Side-chain substitutions in a minibinder against a bacterial DUF1826 protein

A loop phenylalanine, flanked by a histidine and a second phenylalanine, marks the binding site on this target, a bacterial DUF1826 domain-containing protein. Its partner here was a 64-residue minibinder. All structures and outcomes were computed, with each verdict resting on a predicted interface and not on an assay.

Target sequence: MHYHNVKQFSDLTSTPFHNEMNAICWERELKGNFEEIVDALPFDGTIKEVNREELLTLSLSEEGQQAREILLNDLSLLEEYGASPVLNLIKSYERDDFFFPTDVYSYHVDRSPIPTSTFLCTYFGAASDILPNDQAEQKILVPEIRNRLKELHDGDKADFDDFLKEHFFDLHYQEKAGAQPINLGNGHLWRLAVDHPDSPSLPCVHRAPIEKDGNTRLLLIC

Starting binder sequence: MKKIDSPSTYMPAPNGHFRVKVYTDPDDDGGSIKHDLIRLSTNEVIKTFDTKKEVEDFLIELNK

Here is the predicted structure of the unmutated complex.
Amino acid sequence: MHYHNVKQFSDLTSTPFHNEMNAICWERELKGNFEEIVDALPFDGTIKEVNREELLTLSLSEEGQQAREILLNDLSLLEEYGASPVLNLIKSYERDDFFFPTDVYSYHVDRSPIPTSTFLCTYFGAASDILPNDQAEQKILVPEIRNRLKELHDGDKADFDDFLKEHFFDLHYQEKAGAQPINLGNGHLWRLAVDHPDSPSLPCVHRAPIEKDGNTRLLLIC
Amino acid sequence: MKKIDSPSTYMPAPNGHFRVKVYTDPDDDGGSIKHDLIRLSTNEVIKTFDTKKEVEDFLIELNK
């Protein structure tokens, strides 16, 4: 089993990761109209950080008010836990211009020098995928990619493995044949394993969804 | 050493606010590596660092 469902926030934060079980889901059916909140916050650009003051000033229907209360409660739960959550409206992320896909739309792991987890919840719009580690392949182990990276390294003083890590090339993954990614869905609050020292698990391979035709996502993340 | 314009990465702390861009400084004969910390909402470079460790230390301090 690659992920585990829990019934409450305290279980989300306290359930240990273990080998390839590296994602915990607080499964929820949320009430309210999150689309109303998205529609009430038009913005220029591609990503907007939404603060509490902006949420509180919105004139919302009863269903919109229910959604706002959920957003505010989730922010408070993560802050009280000691995380630094942000609520983002996302039209698109920046694409990388590199010889293999490396932006957040391609599979990757998060990394930290200290123990931590990634938390996320998509309230509206497309949700991210996770990929079981036995169905994922590191891109730096693909011969064509690895050979091209060796060409880029040529003449660098660092040894090749250090070069790969300094440039974050080792964070990127692709599907093996027959892979079956798991969509995170809407409204569930997830905790994903991060690549950090002394981790008891493999890091969670995941990707952001492609935003379709101006559909703005409402995402809580930390 | 060849110019490298490395892929962006997102650090978990503070995740959702920033990305990091690693590149070889084209103006440095020694091919020094630079790390730009970029705010997601504006795409503006907040600070440029010489090492991955400096970026990591900065992000840890922000998250305290």

That phenylalanine, target Phe168, lay against binder Thr9, Val22 and Lys52. The binder's first strand ran past target Asp96, Phe98 and Arg111, and its helix rested on target Pro113 and Ile114. Each step made one substitution in the incumbent, the best design so far.

Step 1 changed serine 32 to aspartate in a binder loop, where the serine had no lasting contact with the target. The variant was predicted to behave as a binder equivalent to the incumbent and was not kept. Asp32 also stayed clear of the target, which probably explains why the added charge was tolerated.

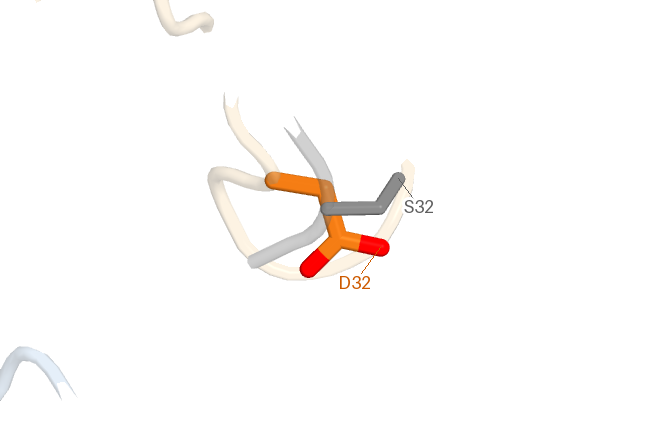
Serine 32 to aspartate, with the old side chain gray and the new one orange; target residues, blue in close-ups, are too distant to appear here. Only one of the repeated predictions is pictured each time, with dashes for its possible hydrogen bonds; the text counts only contacts that most of the models share.

Step 2 changed asparagine 15 to isoleucine, at a binder loop position that lay against target Ile221 and Cys222. Upon this substitution, the complex was predicted to form more readily, and the variant became the incumbent. Ile15 itself only grazed target Ser84, but the binder shifted. Binder His17 now met target Ile221, and binder Arg19 formed a salt bridge with target Asp96, while hydrogen bonds to target Asn88 and Glu49 were lost. The benefit probably came from this repositioning more than from the isoleucine's own contact.

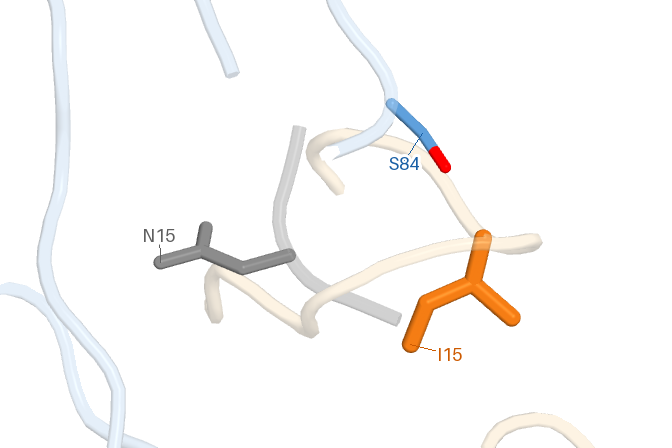
Asparagine 15 to isoleucine near target Ser84, with the old binder laid onto the new pose.

Step 3 changed leucine 59 to glutamate in the binder's helix, where the leucine rested on target Pro113. With glutamate introduced, predicted binding was greatly weakened, and Leu59 stayed. Glu59 hardly reached the proline, and binder His35 lost its hydrogen bond to target Glu166. A proline ring offers a nonpolar surface, which likely suited leucine much better than a carboxylate that is costly to remove from water.

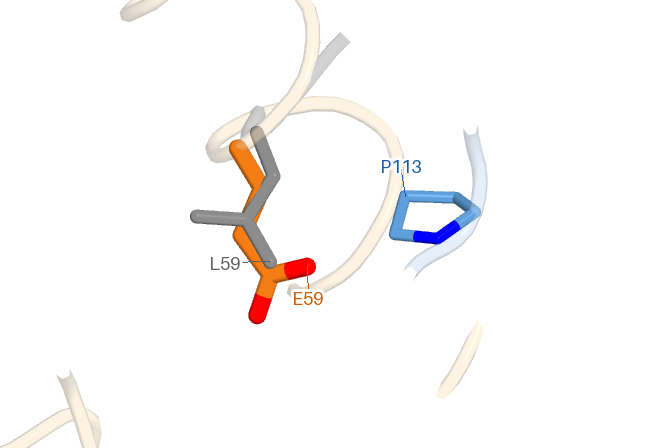
Leucine 59 to glutamate beside target Pro113.

Step 4 changed lysine 52 to methionine, also in the helix. The lysine touched target Glu166 and Phe168, hydrogen-bonded to Glu166 through its backbone, and sat near the like charge of target Arg111. Set against the incumbent, the variant was predicted to bind more weakly and was dropped. Met52 kept the backbone bond and the Phe168 contact but no longer packed against Glu166, and the salt bridge from binder Arg19 to target Asp96 disappeared. Any relief of charge repulsion was apparently outweighed.

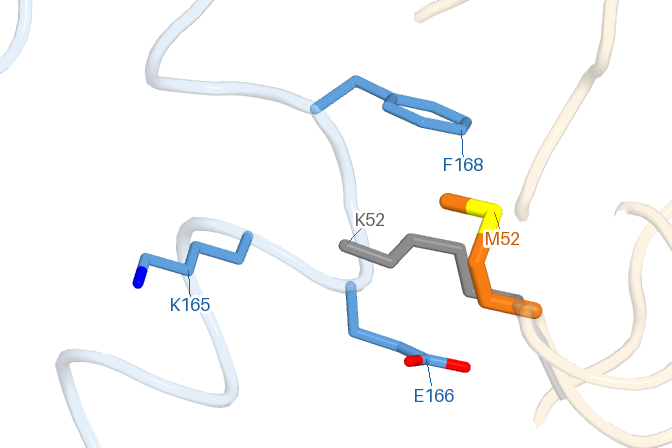
Lysine 52 to methionine among target Lys165, Glu166 and Phe168.

Step 5 changed serine 8 to leucine in the binder's first strand, where the serine then had no stable partner on the target. Predicted affinity turned out lower, so Ser8 remained. Leu8 lay against target Asp96 and made a backbone hydrogen bond to target His172, and binder Tyr10 gained contacts too. These gains do not explain the decline, although a greasy side chain may have been a poor neighbor for the charged aspartate.

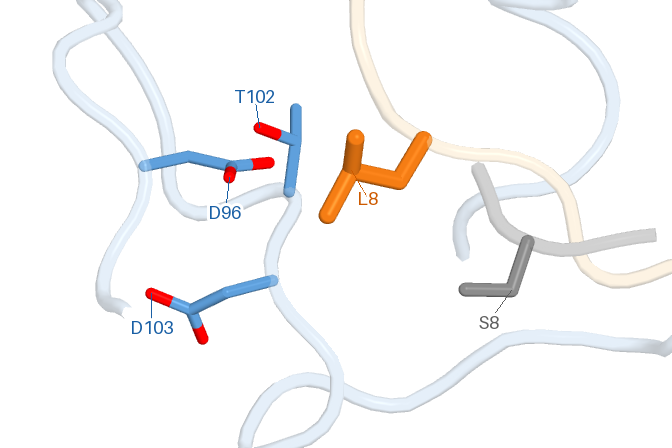
Serine 8 to leucine near target Asp96, Thr102 and Asp103, with the old binder laid onto the new pose.

Step 6 changed threonine 9 to aspartate in the same strand, where the threonine only brushed target Arg111. This variant's modelled binding was far weaker than the incumbent's, and it was discarded. Asp9 held no consistent contact, the binder shifted, and binder His35 moved its hydrogen bond from target Glu166 to His167. Threonine's branched side chain favors a strand conformation and aspartate's does not, so the substitution may have unsettled a segment central to the interface.

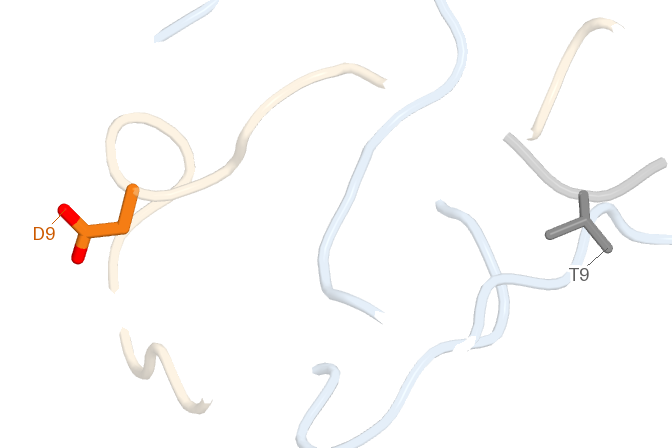
Threonine 9 to aspartate, with the old binder laid onto the new pose and no target residue near enough to draw.

Step 7 changed lysine 21 to arginine in the binder's second strand, where the lysine formed a salt bridge with target Glu94. The variant behaved in the prediction as a compromised binder, and Lys21 was retained. Arg21 made only glancing contact with the glutamate. The charge was the same, so the lost bridge probably reflected the different reach and shape of arginine's flat guanidinium group.

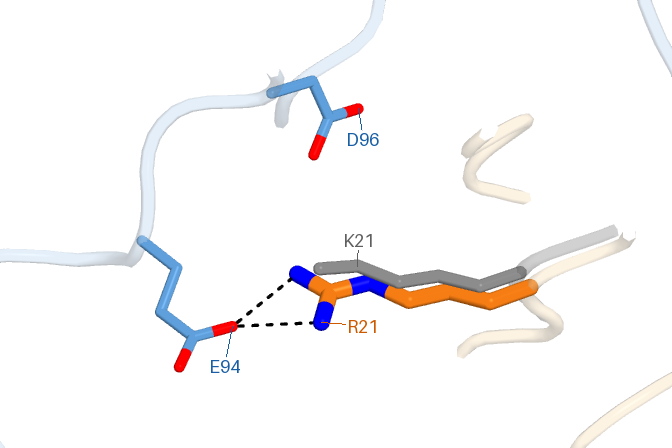
Lysine 21 to arginine near target Glu94 and Asp96.

Step 8 changed alanine 13 to threonine at the end of the first strand, where the alanine did not reliably touch the target. With this substitution, the modelled complex formed more readily, and Thr13 joined Ile15 in the incumbent. The threonine settled against target Ile114, and binder Ser8 gained hydrogen bonds to target Asp96 and His172, although binder Leu59 drew away from target Pro113. A larger, strand-favoring residue plausibly filled a gap and helped seat the whole strand.

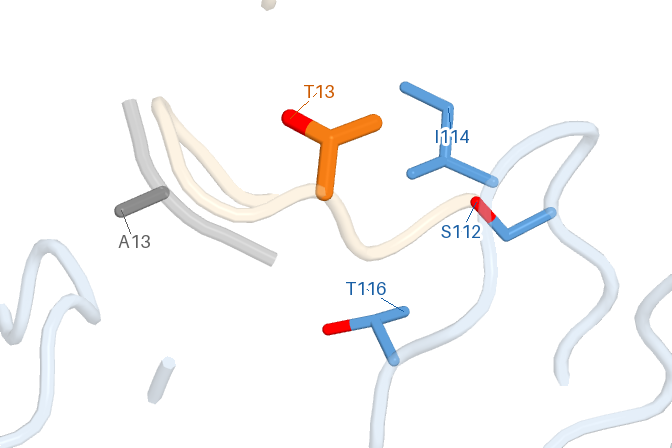
Alanine 13 to threonine near target Ser112, Ile114 and Thr116, with the old binder laid onto the new pose.

Step 9 changed serine 6 to aspartate in the binder's opening loop, where the serine skimmed target Asp96 and Phe98. When aspartate was introduced, computed binding was left essentially unchanged, and the incumbent stood. Asp6 barely reached Asp96, perhaps too loosely for their like charges to matter.

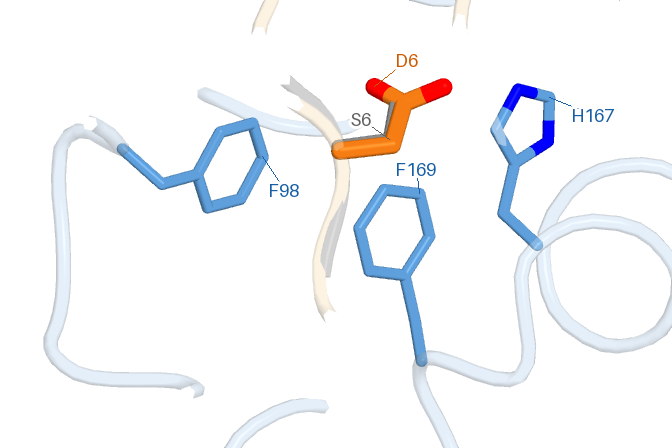
Serine 6 to aspartate with target Phe98, His167 and Phe169.

Step 10 changed threonine 42 to asparagine, at a binder loop position resting against target Glu49. Variant and incumbent were predicted to bind about equally, so Thr42 stayed. Asn42 kept the contact and added a hydrogen bond to the glutamate. Such a bond may gain little when it merely replaces bonds to water.

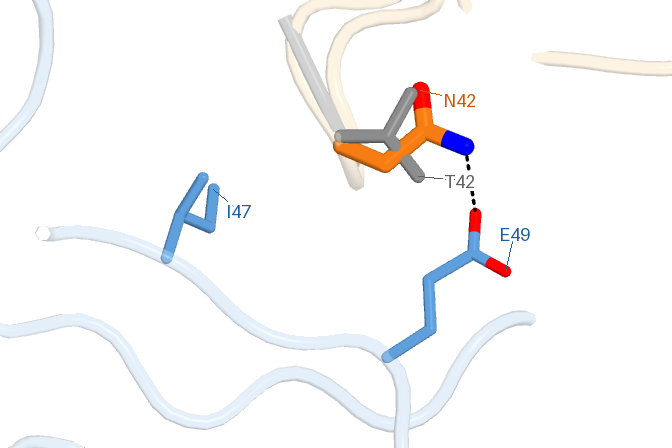
Threonine 42 to asparagine beside target Ile47 and Glu49.

Step 11 changed lysine 52 to tyrosine. In this incumbent the helix lysine hydrogen-bonded to the backbone of target Lys165, while still engaging target Glu166 and Phe168 and lying near Arg111. Predicted affinity turned out about the same, and the tyrosine was not carried forward. Tyr52 kept the backbone bond to Glu166 and the packing against Phe168 but lacked the bond to Lys165, suggesting that the latter was dispensable.

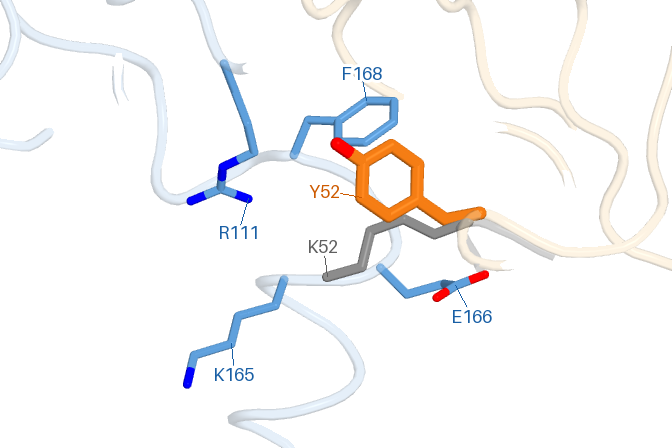
Lysine 52 to tyrosine among target Arg111, Lys165, Glu166 and Phe168.

Step 12 changed valine 22 to serine in the second strand, where the valine leaned on target His167 and Phe168. The variant's expected binding was on par with that of the incumbent, which remained in place. Ser22 kept only a faint contact with Phe168, so the valine's packing seems to have contributed little.

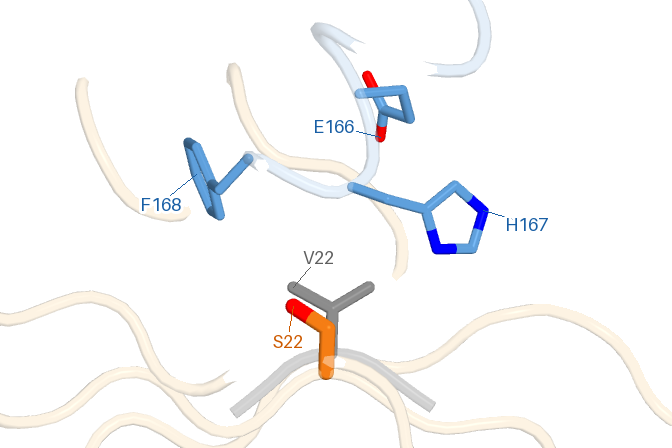
Valine 22 to serine near target Glu166, His167 and Phe168.

Step 13 changed lysine 52 to glutamine, again replacing the helix residue that met target Lys165, Glu166 and Phe168. The variant was modelled as an equivalent binder and was not adopted. Gln52 preserved those contacts without placing a positive charge near target Arg111. Lysine, tyrosine and glutamine all have a polar tip that methionine lacks, which may explain the pattern here, though methionine was tried in an earlier incumbent.

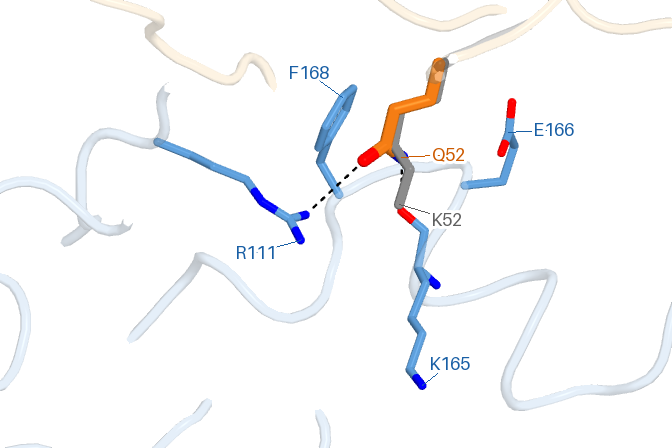
Lysine 52 to glutamine among target Arg111, Lys165, Glu166 and Phe168.

Step 14 changed proline 7 to isoleucine at the start of the first strand, where the proline touched target Thr102 and Phe169. Upon this substitution, the complex was expected to form more readily, and the variant became the incumbent. Ile7 kept those partners and also reached target Phe98 and His167. Next door, binder Ser6 gained a hydrogen bond to target Asp96 and a backbone pairing with target Asp97. Isoleucine likely filled the aromatic patch better, and removing proline's ring may have freed the adjoining backbone to pair.

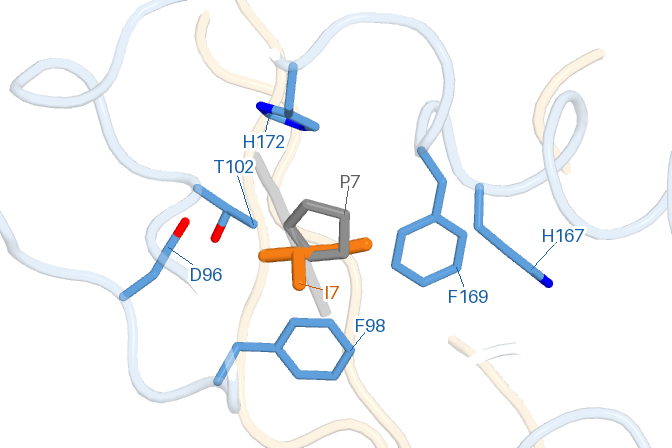
Proline 7 to isoleucine among target Asp96, Phe98, Thr102, His167, Phe169 and His172.

Step 15 changed isoleucine 4 to arginine in the opening loop, where the isoleucine lay on target Phe98. With arginine introduced, predicted binding was essentially unchanged, and Ile4 stayed. Arg4 only grazed target Asp97, while binder Asp5 took over the contact with Phe98. The loop appeared pliable enough to compensate.

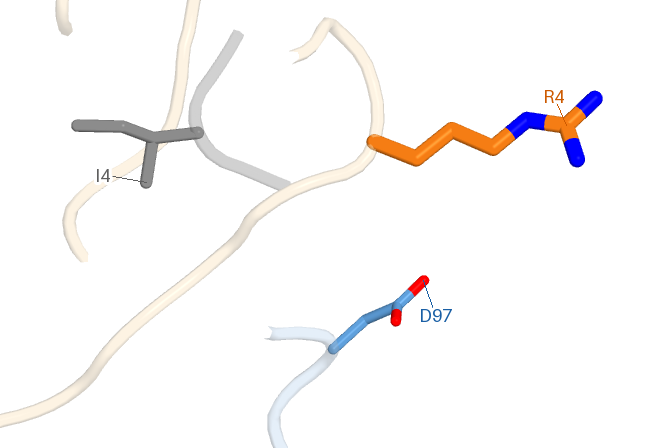
Isoleucine 4 to arginine near target Asp97, with the old binder laid onto the new pose.

The best design overall was the incumbent from step 14, which combined asparagine 15 to isoleucine, alanine 13 to threonine and proline 7 to isoleucine. It ranked far above the start in predicted binding, and its interface was modelled with confidence.

Final binder sequence: MKKIDSISTYMPTPIGHFRVKVYTDPDDDGGSIKHDLIRLSTNEVIKTFDTKKEVEDFLIELNK

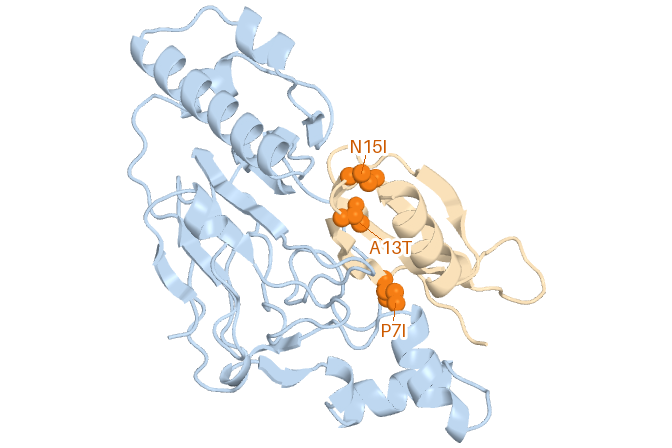
The whole final complex, with the target pale blue, the binder pale orange and the side chains that differ from the start as orange spheres.

Taken together, the predictions favored a binder anchored by its first strand, positions 7 to 13, with backbone hydrogen bonds to target Asp96, Arg111, Ser112 and His172. They preferred a branched hydrophobic side chain at binder position 7 against target Phe98 and Phe169, a small polar serine at 8 beside target Asp96, and strand-favoring threonines at 9 and 13, the latter against target Ile114. Beyond that strand, they favored isoleucine over asparagine at 15, lysine at 21 near target Glu94, leucine at 59 near target Pro113, and a polar-tipped residue at 52 able to lie on target Phe168. Binder positions 4, 6, 22, 32 and 42 tolerated the substitutions tried. The choices to avoid were leucine at 8, arginine at 21, methionine at 52 and, most of all, aspartate at 9 or glutamate at 59.